A tryptophan on a beta strand, ringed by antibody loops, is the landmark of this site on a lactococcin 972 family bacteriocin. The binder is an antibody Fv, numbered sequentially along each chain. Every structure and every shift in binding here comes from computation, not experiment.

The target: MNTKDGTQMNVKKVMAGVALTGALVTAGAGAANAWTQWPVEGGTWNYGYNAGVYSDYINSTCHGSSVYTDWGNSISVNTPPDKWANAWHTGNTWTHNSWYYRTC

The starting Fv: VH: EVQLVQSGAEVKKPGSSVKVSCKASGGTFSNYYISWVRQAPGQGLEWMGGIAPIAGTTNYAQKFQGRVTITADESTSTAYMELSSLRSEDTAVYYCARRLIDEGEWEVGFDSWGQGTLVTVSS VL: NFMLTQPHSVSESPGKTVTISCTRSSGKISSNYVYWYQQRPGSAPTTVIYRDDERPSGVPDRFSGSIDSSSNSASLTISGLKTEDEADYYCQSYLQPFTPIVFGGGTKLTVL

Co-folded model of the target and the binder:
């Protein structure tokens, strides 16, 4: 079940004190090393690769971001309005990667 | 507990290069992001770049692009910074530093610093 | 890119309070976290504030951090000054995704 699209999440990590409302994105979506989305929950979500994998999210309410790779994960703190939540972990285009945003 | 131990002081001639090592102990080296920060005598801290060791991917400050090469060797848990075409203004203490530890949380800040390596460039 | 500007030096008497400012030249200071480091002579820096206003374990509560959006600055405040607080202090921030990493110019604190 381990594929480039990251078919399994670490449920315990995702549920550690946060409500998950974000979208799951896996590697290989296109030629770009970075992507931007504007989630239905609001704000701006930037994610991709930068010497590893990253997920950055800014919104007008409590929010966060996270990333998962074959080598581990990074989960931002719950972040106050109008500040970038940041998550980064070592990873590359060969690892199984997942990028998340969330609201609190 | 993560400790970063750097190679000893060096005296270099202008035009040469220097390679400073930073050996990490404790924690999992492959999950680190190791940065290099220098400090000229009486001056402030200046970020030079960093590396994600397992991916081998780097970031460089624009000022040092083309002169600095940052590498890592996972088997020895050691990061390296090589600075070429040395000038007297490159005389500085060179620090390696690792991101601030927060279990599962990413921090841009640094929580572990090496002891520093004095590099003196003089004719 | 942006710069972080700090006063070159500040001084104050033991027991008093000092504030060290860190002003961001472009973009909003509030958009990214600010970190503060203390560096005593001959030593590597150590963290005294992370994520704007949080203290690492072992840092006294007389150290505090704050953000002022109207002046586009961060501040390190040290109350109840002690002579051991005499050091250089640096602010640090960054841009998304997390580079470049930018340090302020540093502030020498003298405790008279």
């Amino acid at each position: 079940m381990n594929t480039k699209d990251g078919t399994q999440m670490n449920v315990k990590k995702v549920m550690a004190g946060v409500a998950l409302t974000g979208a799951l994105v896996t590697a290989g979506a296109g030629a770009a090393n970075a992507w931007t989305q504007w989630p239905v929950e609001g704000g701006t979500w930037n994610y991709g690769y930068n010497a590893g994998v990253y997920s950055d999210y800014i919104n007008s309410t409590c929010h966060g971001s996270s990333v998962y790779t074959d080598w581990g994960n990074s989960i931002s703190v719950n972040t106050p309005p109008d500040k970038w939540a940041n998550a980064w972990h070592t990873g590359n285009t060969w690892t199984h990667n997942s990028w998340y945003y969330r609201t609190c | 507990e993560v400790q970063l131990v750097q190679s000893g002081a060096e005296v270099k001639k202008p035009g040469s290069s220097v390679k400073v090592s930073c050996k990490a102990s404790g924690g999992t080296f492959s999950n680190y992001y190791i940065s290099w920060v220098r400090q000229a005598p009486g001056q402030g801290l200046e970020w030079m770049g960093g590396i994600a060791p397992i991916a081998g991917t780097t970031n460089y400050a624009q000022k040092f692009q083309g002169r600095v090469t940052i590498t890592a060797d996972e088997s020895t848990s050691t990061a390296y910074m090589e600075l070429s075409s040395l000038r007297s203004e490159d005389t500085a203490v060179y620090y390696c530093a690792r991101r601030l530890i927060d279990e599962g949380e990413w921090e841009v800040g640094f929580d572990s610093w090496g002891q520093g390596t004095l590099v003196t460039v003089s004719s | 890119n942006f710069m972080l500007t700090q006063p070159h030096s500040v001084s104050e008497s033991p027991g008093k309070t000092v504030t060290i400012s860190c002003t961001r030249s472009s973009g909003k200071i509030s958009s990214n976290y600010v970190y503060w480091y203390q560096q005593r002579p001959g030593s590597a820096p150590t963290t005294v504030i992370y994520r704007d206003d949080e203290r690492p374990s072992g840092v006294p509560d007389r150290f505090s951090g704050s953000i002022d959006s109207s002046s586009n600055s961060a501040s390190l405040t040290i109350s109840g000054l002690k002579t051991e607080d005499e050091a250089d202090y640096y602010c640090q921030s960054y841009l998304q995704p997390f580079t470049p990493i930018v340090f302020g110019g540093g502030t020498k604190l003298t405790v008279l």

That tryptophan is target W88, and at the outset heavy Y33, A52 and W106 and light F98 gather around it. Heavy G104 and light S31 form backbone hydrogen bonds with target I75 and W84 respectively, while light D52 makes a salt bridge with target K83.

What happens when light N32E puts an acid into CDR-L1? The mutation is predicted to be neutral. The asparagine only grazes target K83 and W84, whereas the glutamate bonds to K83 through its backbone, and light Q96 gains hydrogen bonds to target N46 and D56. These bonds bring no evident advantage, and the parent sequence stays as it is.

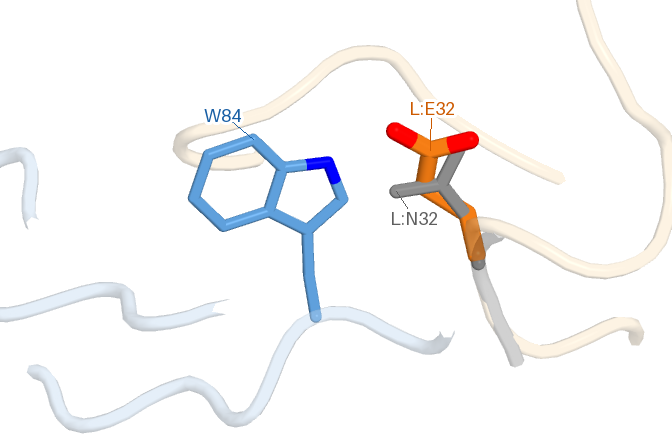
Light N32E near target W84, with the old side chain in gray, the new one in orange and the target in blue. Only one of the repeated predictions is pictured each time, with dashes for its possible hydrogen bonds; the discussion ignores those that don't recur across predictions.

How about two larger side chains, heavy N31Q + light Q96W? Predicted binding is weaker. In CDR-H1, a faint contact with target W71 disappears. In CDR-L3, the glutamine lies against target D56 and W84, while the tryptophan meets N50, Y54 and W88 and hydrogen-bonds to D56. Heavy W106 also loses target N86, so the bulky ring may disturb its neighbours, though either mutation could be responsible.

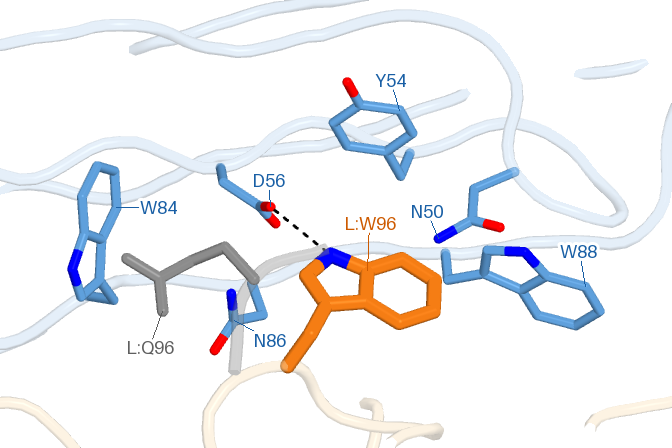
Light Q96W among target N50, Y54, D56, W84 and W88.

And if light P97S takes a proline out of CDR-L3? Computed binding goes up. Proline rests against target N50 and Y54; serine keeps Y54 and adds a backbone hydrogen bond to target D56. Proline has no amide hydrogen to donate, which plausibly explains the gain. Heavy A55 and N59 also pick up target G91 and A51 respectively, and the mutation joins the parent sequence.

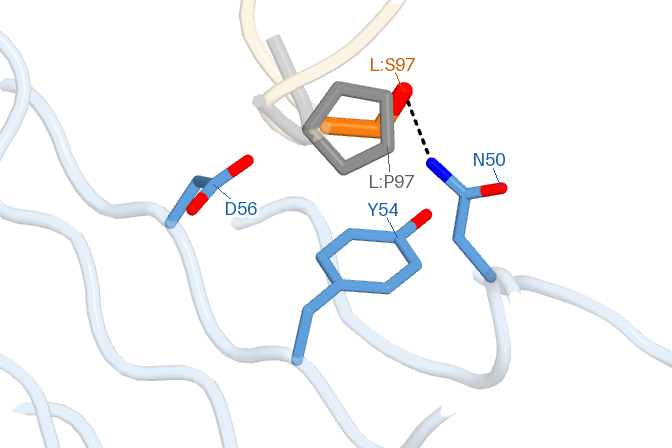
Light P97S with target N50, Y54 and D56.

What does a serine do in CDR-H2, as heavy A55S? It is predicted to be deleterious. Alanine nestles against target W71, G91 and N92, while serine keeps W71 and hydrogen-bonds to target T90. The Fv shifts, making new contacts with target T90 and S76, but heavy A52 leaves target W88 and hydrogen bonds to target A51 and N50 break. The move seems to cost more than it returns.

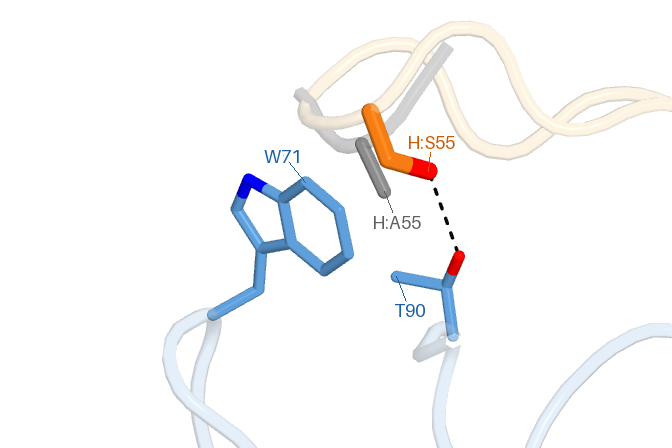
Heavy A55S beside target W71 and T90, with the old binder laid onto the new pose.

Suppose one acid is added and another removed, with light N32D + light D52G: what then? Predicted binding is much weaker. Light position 32 brushes target K83 and W84 either way, but glycine in CDR-L2 gives up the salt bridge to K83. That lost charge pair is the likelier cause, although this step does not isolate it.

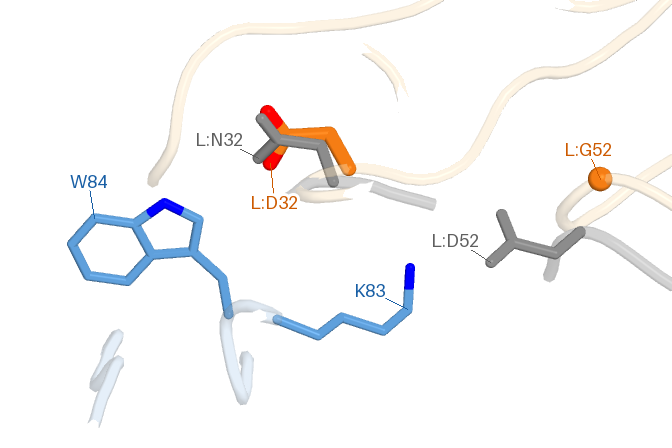
Light N32D + light D52G with target K83 and W84.

Where does heavy Y33D + light Q96G lead? The pair is predicted to boost binding, and both enter the parent sequence. The CDR-H1 tyrosine leans on target W88, whereas aspartate finds no lasting partner. In CDR-L3, glycine trades glancing contacts with target N46 and D56 for one with N86.

The benefit may lie in how the other residues settle. Heavy T57 now reaches target W88, heavy W106 forms a backbone hydrogen bond with target I75, and light Y33 meets target V77, although CDR-H2 loses its contact with target G91 and hydrogen bonds to A51 and N50. Neither mutation can claim the credit alone.

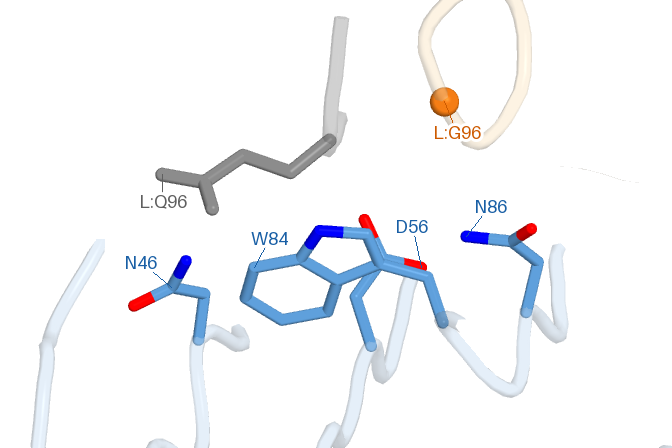
Light Q96G with target N46, D56, W84 and N86.

How does light N32E fare in this changed background? This time computed binding goes down. As before, passing contacts with target K83 and W84 give way to a backbone hydrogen bond to K83, so the contacts do not explain the difference. A result in one parent sequence need not transfer to another.

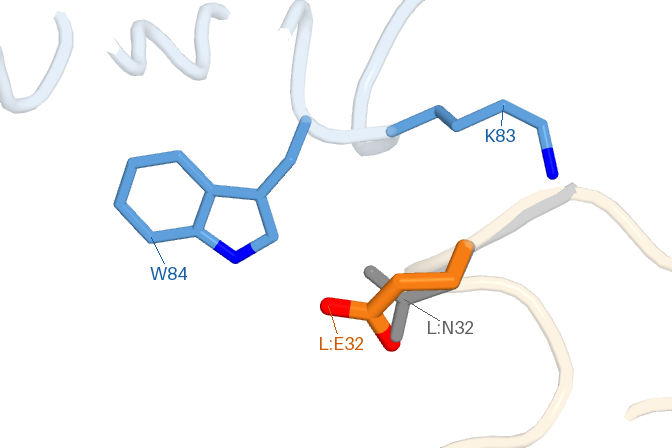
Light N32E beside target K83 and W84.

What of light Y33H + light R51E, in CDR-L1 and CDR-L2? Together they are predicted to diminish binding sharply. In the parent sequence both residues lie against target V77, and the tyrosine also covers target K83. The variant cannot be placed reliably on the target, so its contacts are unknown. The shorter side chains may simply cover the valine poorly.

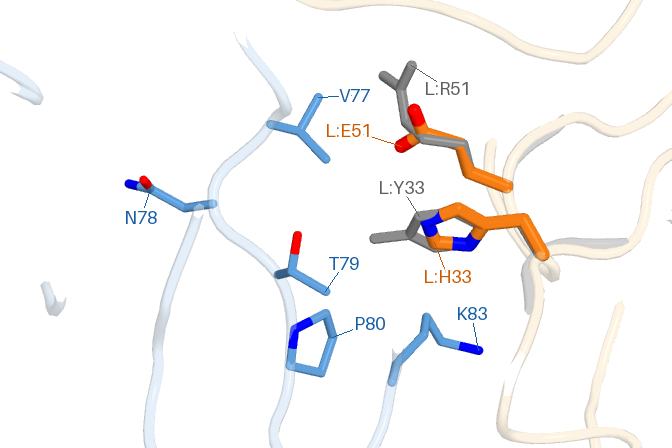
Light Y33H + light R51E laid onto the earlier pose, near target V77, P80 and K83.

Back in CDR-L3, what follows from light S97R + light F98S? Computed binding goes down steeply. By now light S97 hydrogen-bonds to target D56 and the backbone of A87 and touches W88, while light F98 sits against target A51 and W88. Again no trustworthy pose emerges. Crowding by arginine and loss of the aromatic ring are both reasonable suspects.

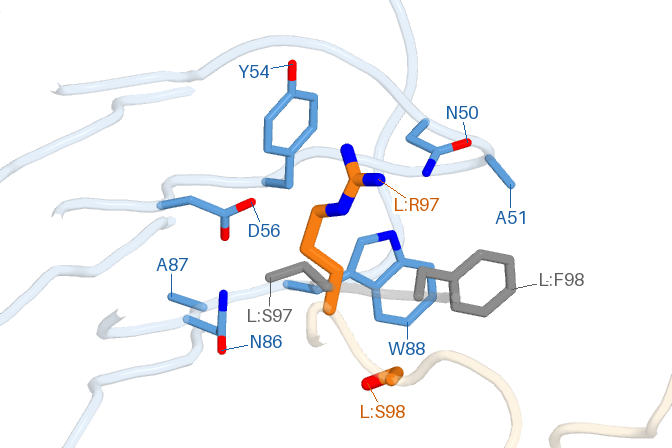
Light S97R + light F98S with target A51, D56, A87 and W88.

Would light S97N, on its own, make a difference? It is predicted to be strongly deleterious. Yet asparagine keeps the serine's hydrogen bonds to target D56 and A87, still touches W88 and adds N86. The contacts offer no explanation; perhaps the larger side chain fits only under strain.

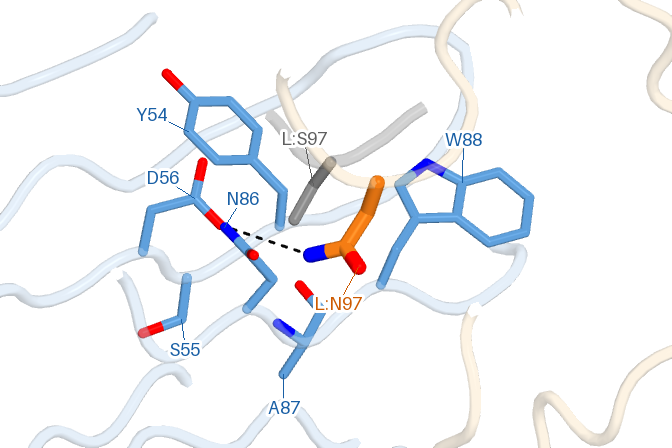
Light S97N among target D56, N86, A87 and W88.

And next door, what about light F98D? Predicted binding is far weaker. Where phenylalanine presses on target A51 and W88, aspartate merely skims N50. Some heavy-chain contacts appear, but three links vanish: heavy T57 to target W88, heavy W106 to target I75, and light Y33 to target V77. A small charged group appears to be a poor substitute for a ring on this nonpolar patch.

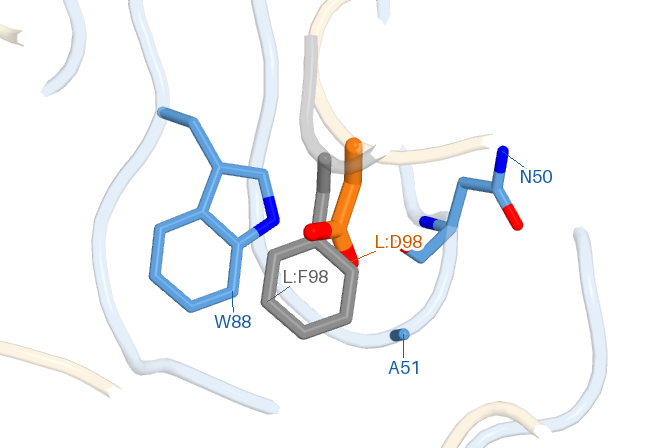
Light F98D with target N50, A51 and W88.

Does it matter if light Y94Q replaces another CDR-L3 ring? This step is predicted to diminish binding. The tyrosine hardly reaches target N86 at this point, and glutamine makes no stable contact. Although light S97 gains target Y54, the same three links are lost as in the previous step, suggesting that the tyrosine helps hold the surrounding loops in place.

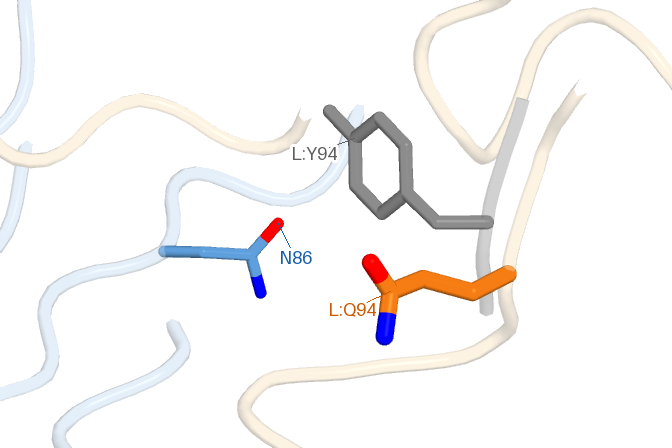
Light Y94Q near target N86.

What comes of light S31L in CDR-L1? It is predicted to be beneficial and is carried forward. Serine pairs with target W84 through a backbone hydrogen bond. Leucine preserves that bond and also lays its side chain against the tryptophan, probably burying nonpolar surface at little cost to the existing arrangement.

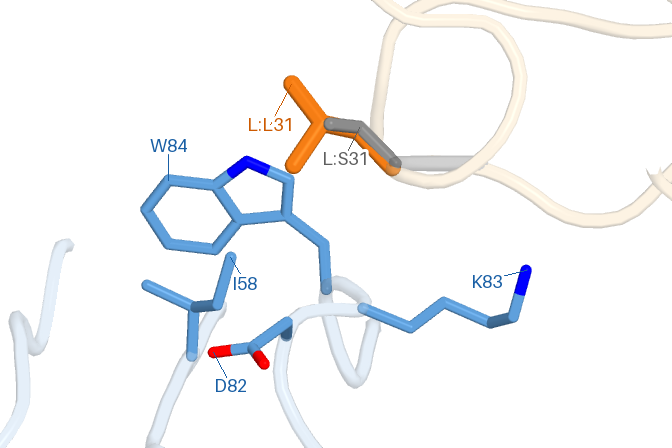
Light S31L with target I58, D82, K83 and W84.

How does a nonpolar side chain do in CDR-L3, with light S97M? Computed binding goes down. Methionine touches target N86, A87 and W88 but lacks the serine's hydrogen bonds, and heavy W106 loses both its bond to target I75 and its contact with A87. Since asparagine keeps the serine's bonds and is also disfavored, size looks like the common problem.

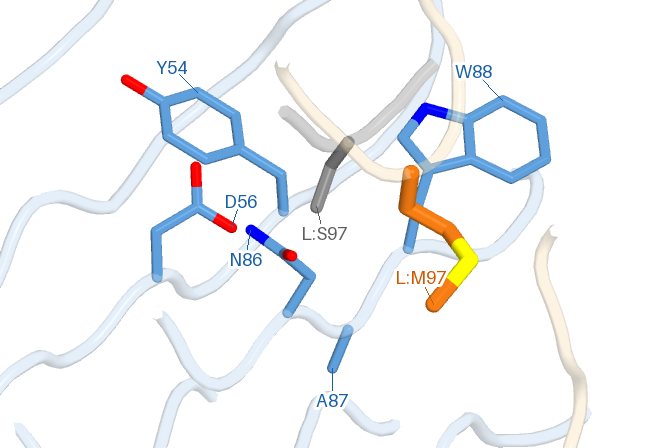
Light S97M among target D56, N86, A87 and W88.

Where does a positive charge in CDR-L1, light Y33R, take the design? It is predicted to diminish binding greatly. Tyrosine spans target V77 and K83, whereas arginine retains only K83. Uncovering the valine while setting one positive charge against another is a likely reason.

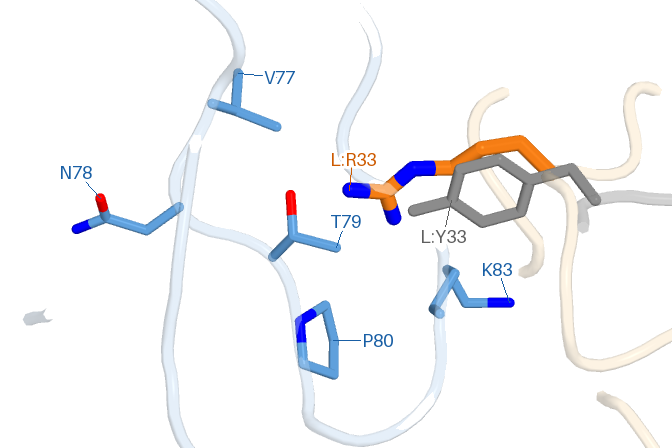
Light Y33R near target V77, P80 and K83.

What if heavy E105L removes a charge from CDR-H3? Predicted binding is stronger, and the mutation is kept. Glutamate only brushes target I75 and V77, while leucine settles against V77, a natural match of two branched hydrocarbons that likely explains the gain. Meanwhile light S97 takes up target N86, giving up W88 and its hydrogen bond to A87.

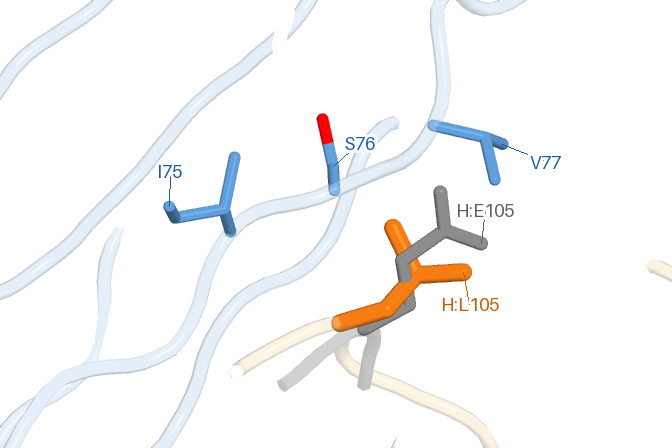
Heavy E105L with target I75, S76 and V77.

The best design therefore carries heavy Y33D + E105L and light S31L + Q96G + P97S. Its predicted binding is far stronger than that of the starting Fv, and its interface is modelled with confidence.

The final Fv: VH: EVQLVQSGAEVKKPGSSVKVSCKASGGTFSNYDISWVRQAPGQGLEWMGGIAPIAGTTNYAQKFQGRVTITADESTSTAYMELSSLRSEDTAVYYCARRLIDEGLWEVGFDSWGQGTLVTVSS VL: NFMLTQPHSVSESPGKTVTISCTRSSGKISLNYVYWYQQRPGSAPTTVIYRDDERPSGVPDRFSGSIDSSSNSASLTISGLKTEDEADYYCQSYLGSFTPIVFGGGTKLTVL

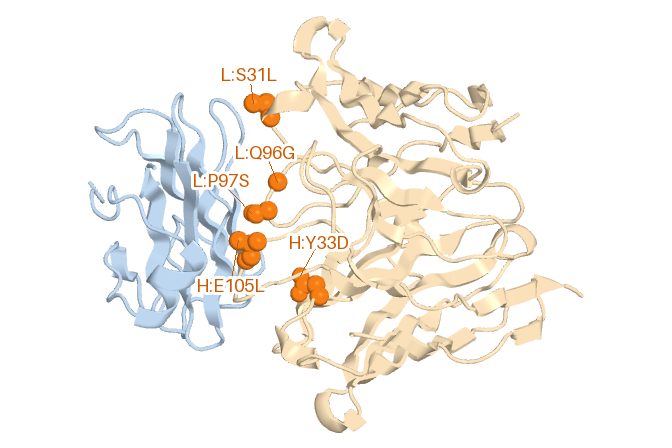
The whole final complex, with the target in pale blue, the Fv in pale orange and the mutated side chains as orange spheres.

So what does this target want from a binder? The predictions favor an enclosure around target W88, built from the aromatic heavy W106 and light F98 and the small heavy A52 and T57. They reward nonpolar cover nearby, with leucine at light 31 against target W84 and at heavy 105 against target V77. Around target K83 they favor a tyrosine at light 33 and, probably, an acid at light 52. Backbone hydrogen bonds from CDR-H3 to target I75 and from CDR-L1 to target W84 complete the modelled interface.

They also favor small residues at light 97 and heavy 55, serine and alanine respectively, and a tyrosine at light 94 despite its slight direct contact. Heavy D33 and light G96 are supported only as a pair. The predictions argue against enlarging light 97, putting an acid in place of light F98, or setting an arginine against target K83, and they warn that an extra hydrogen bond alone need not improve a design.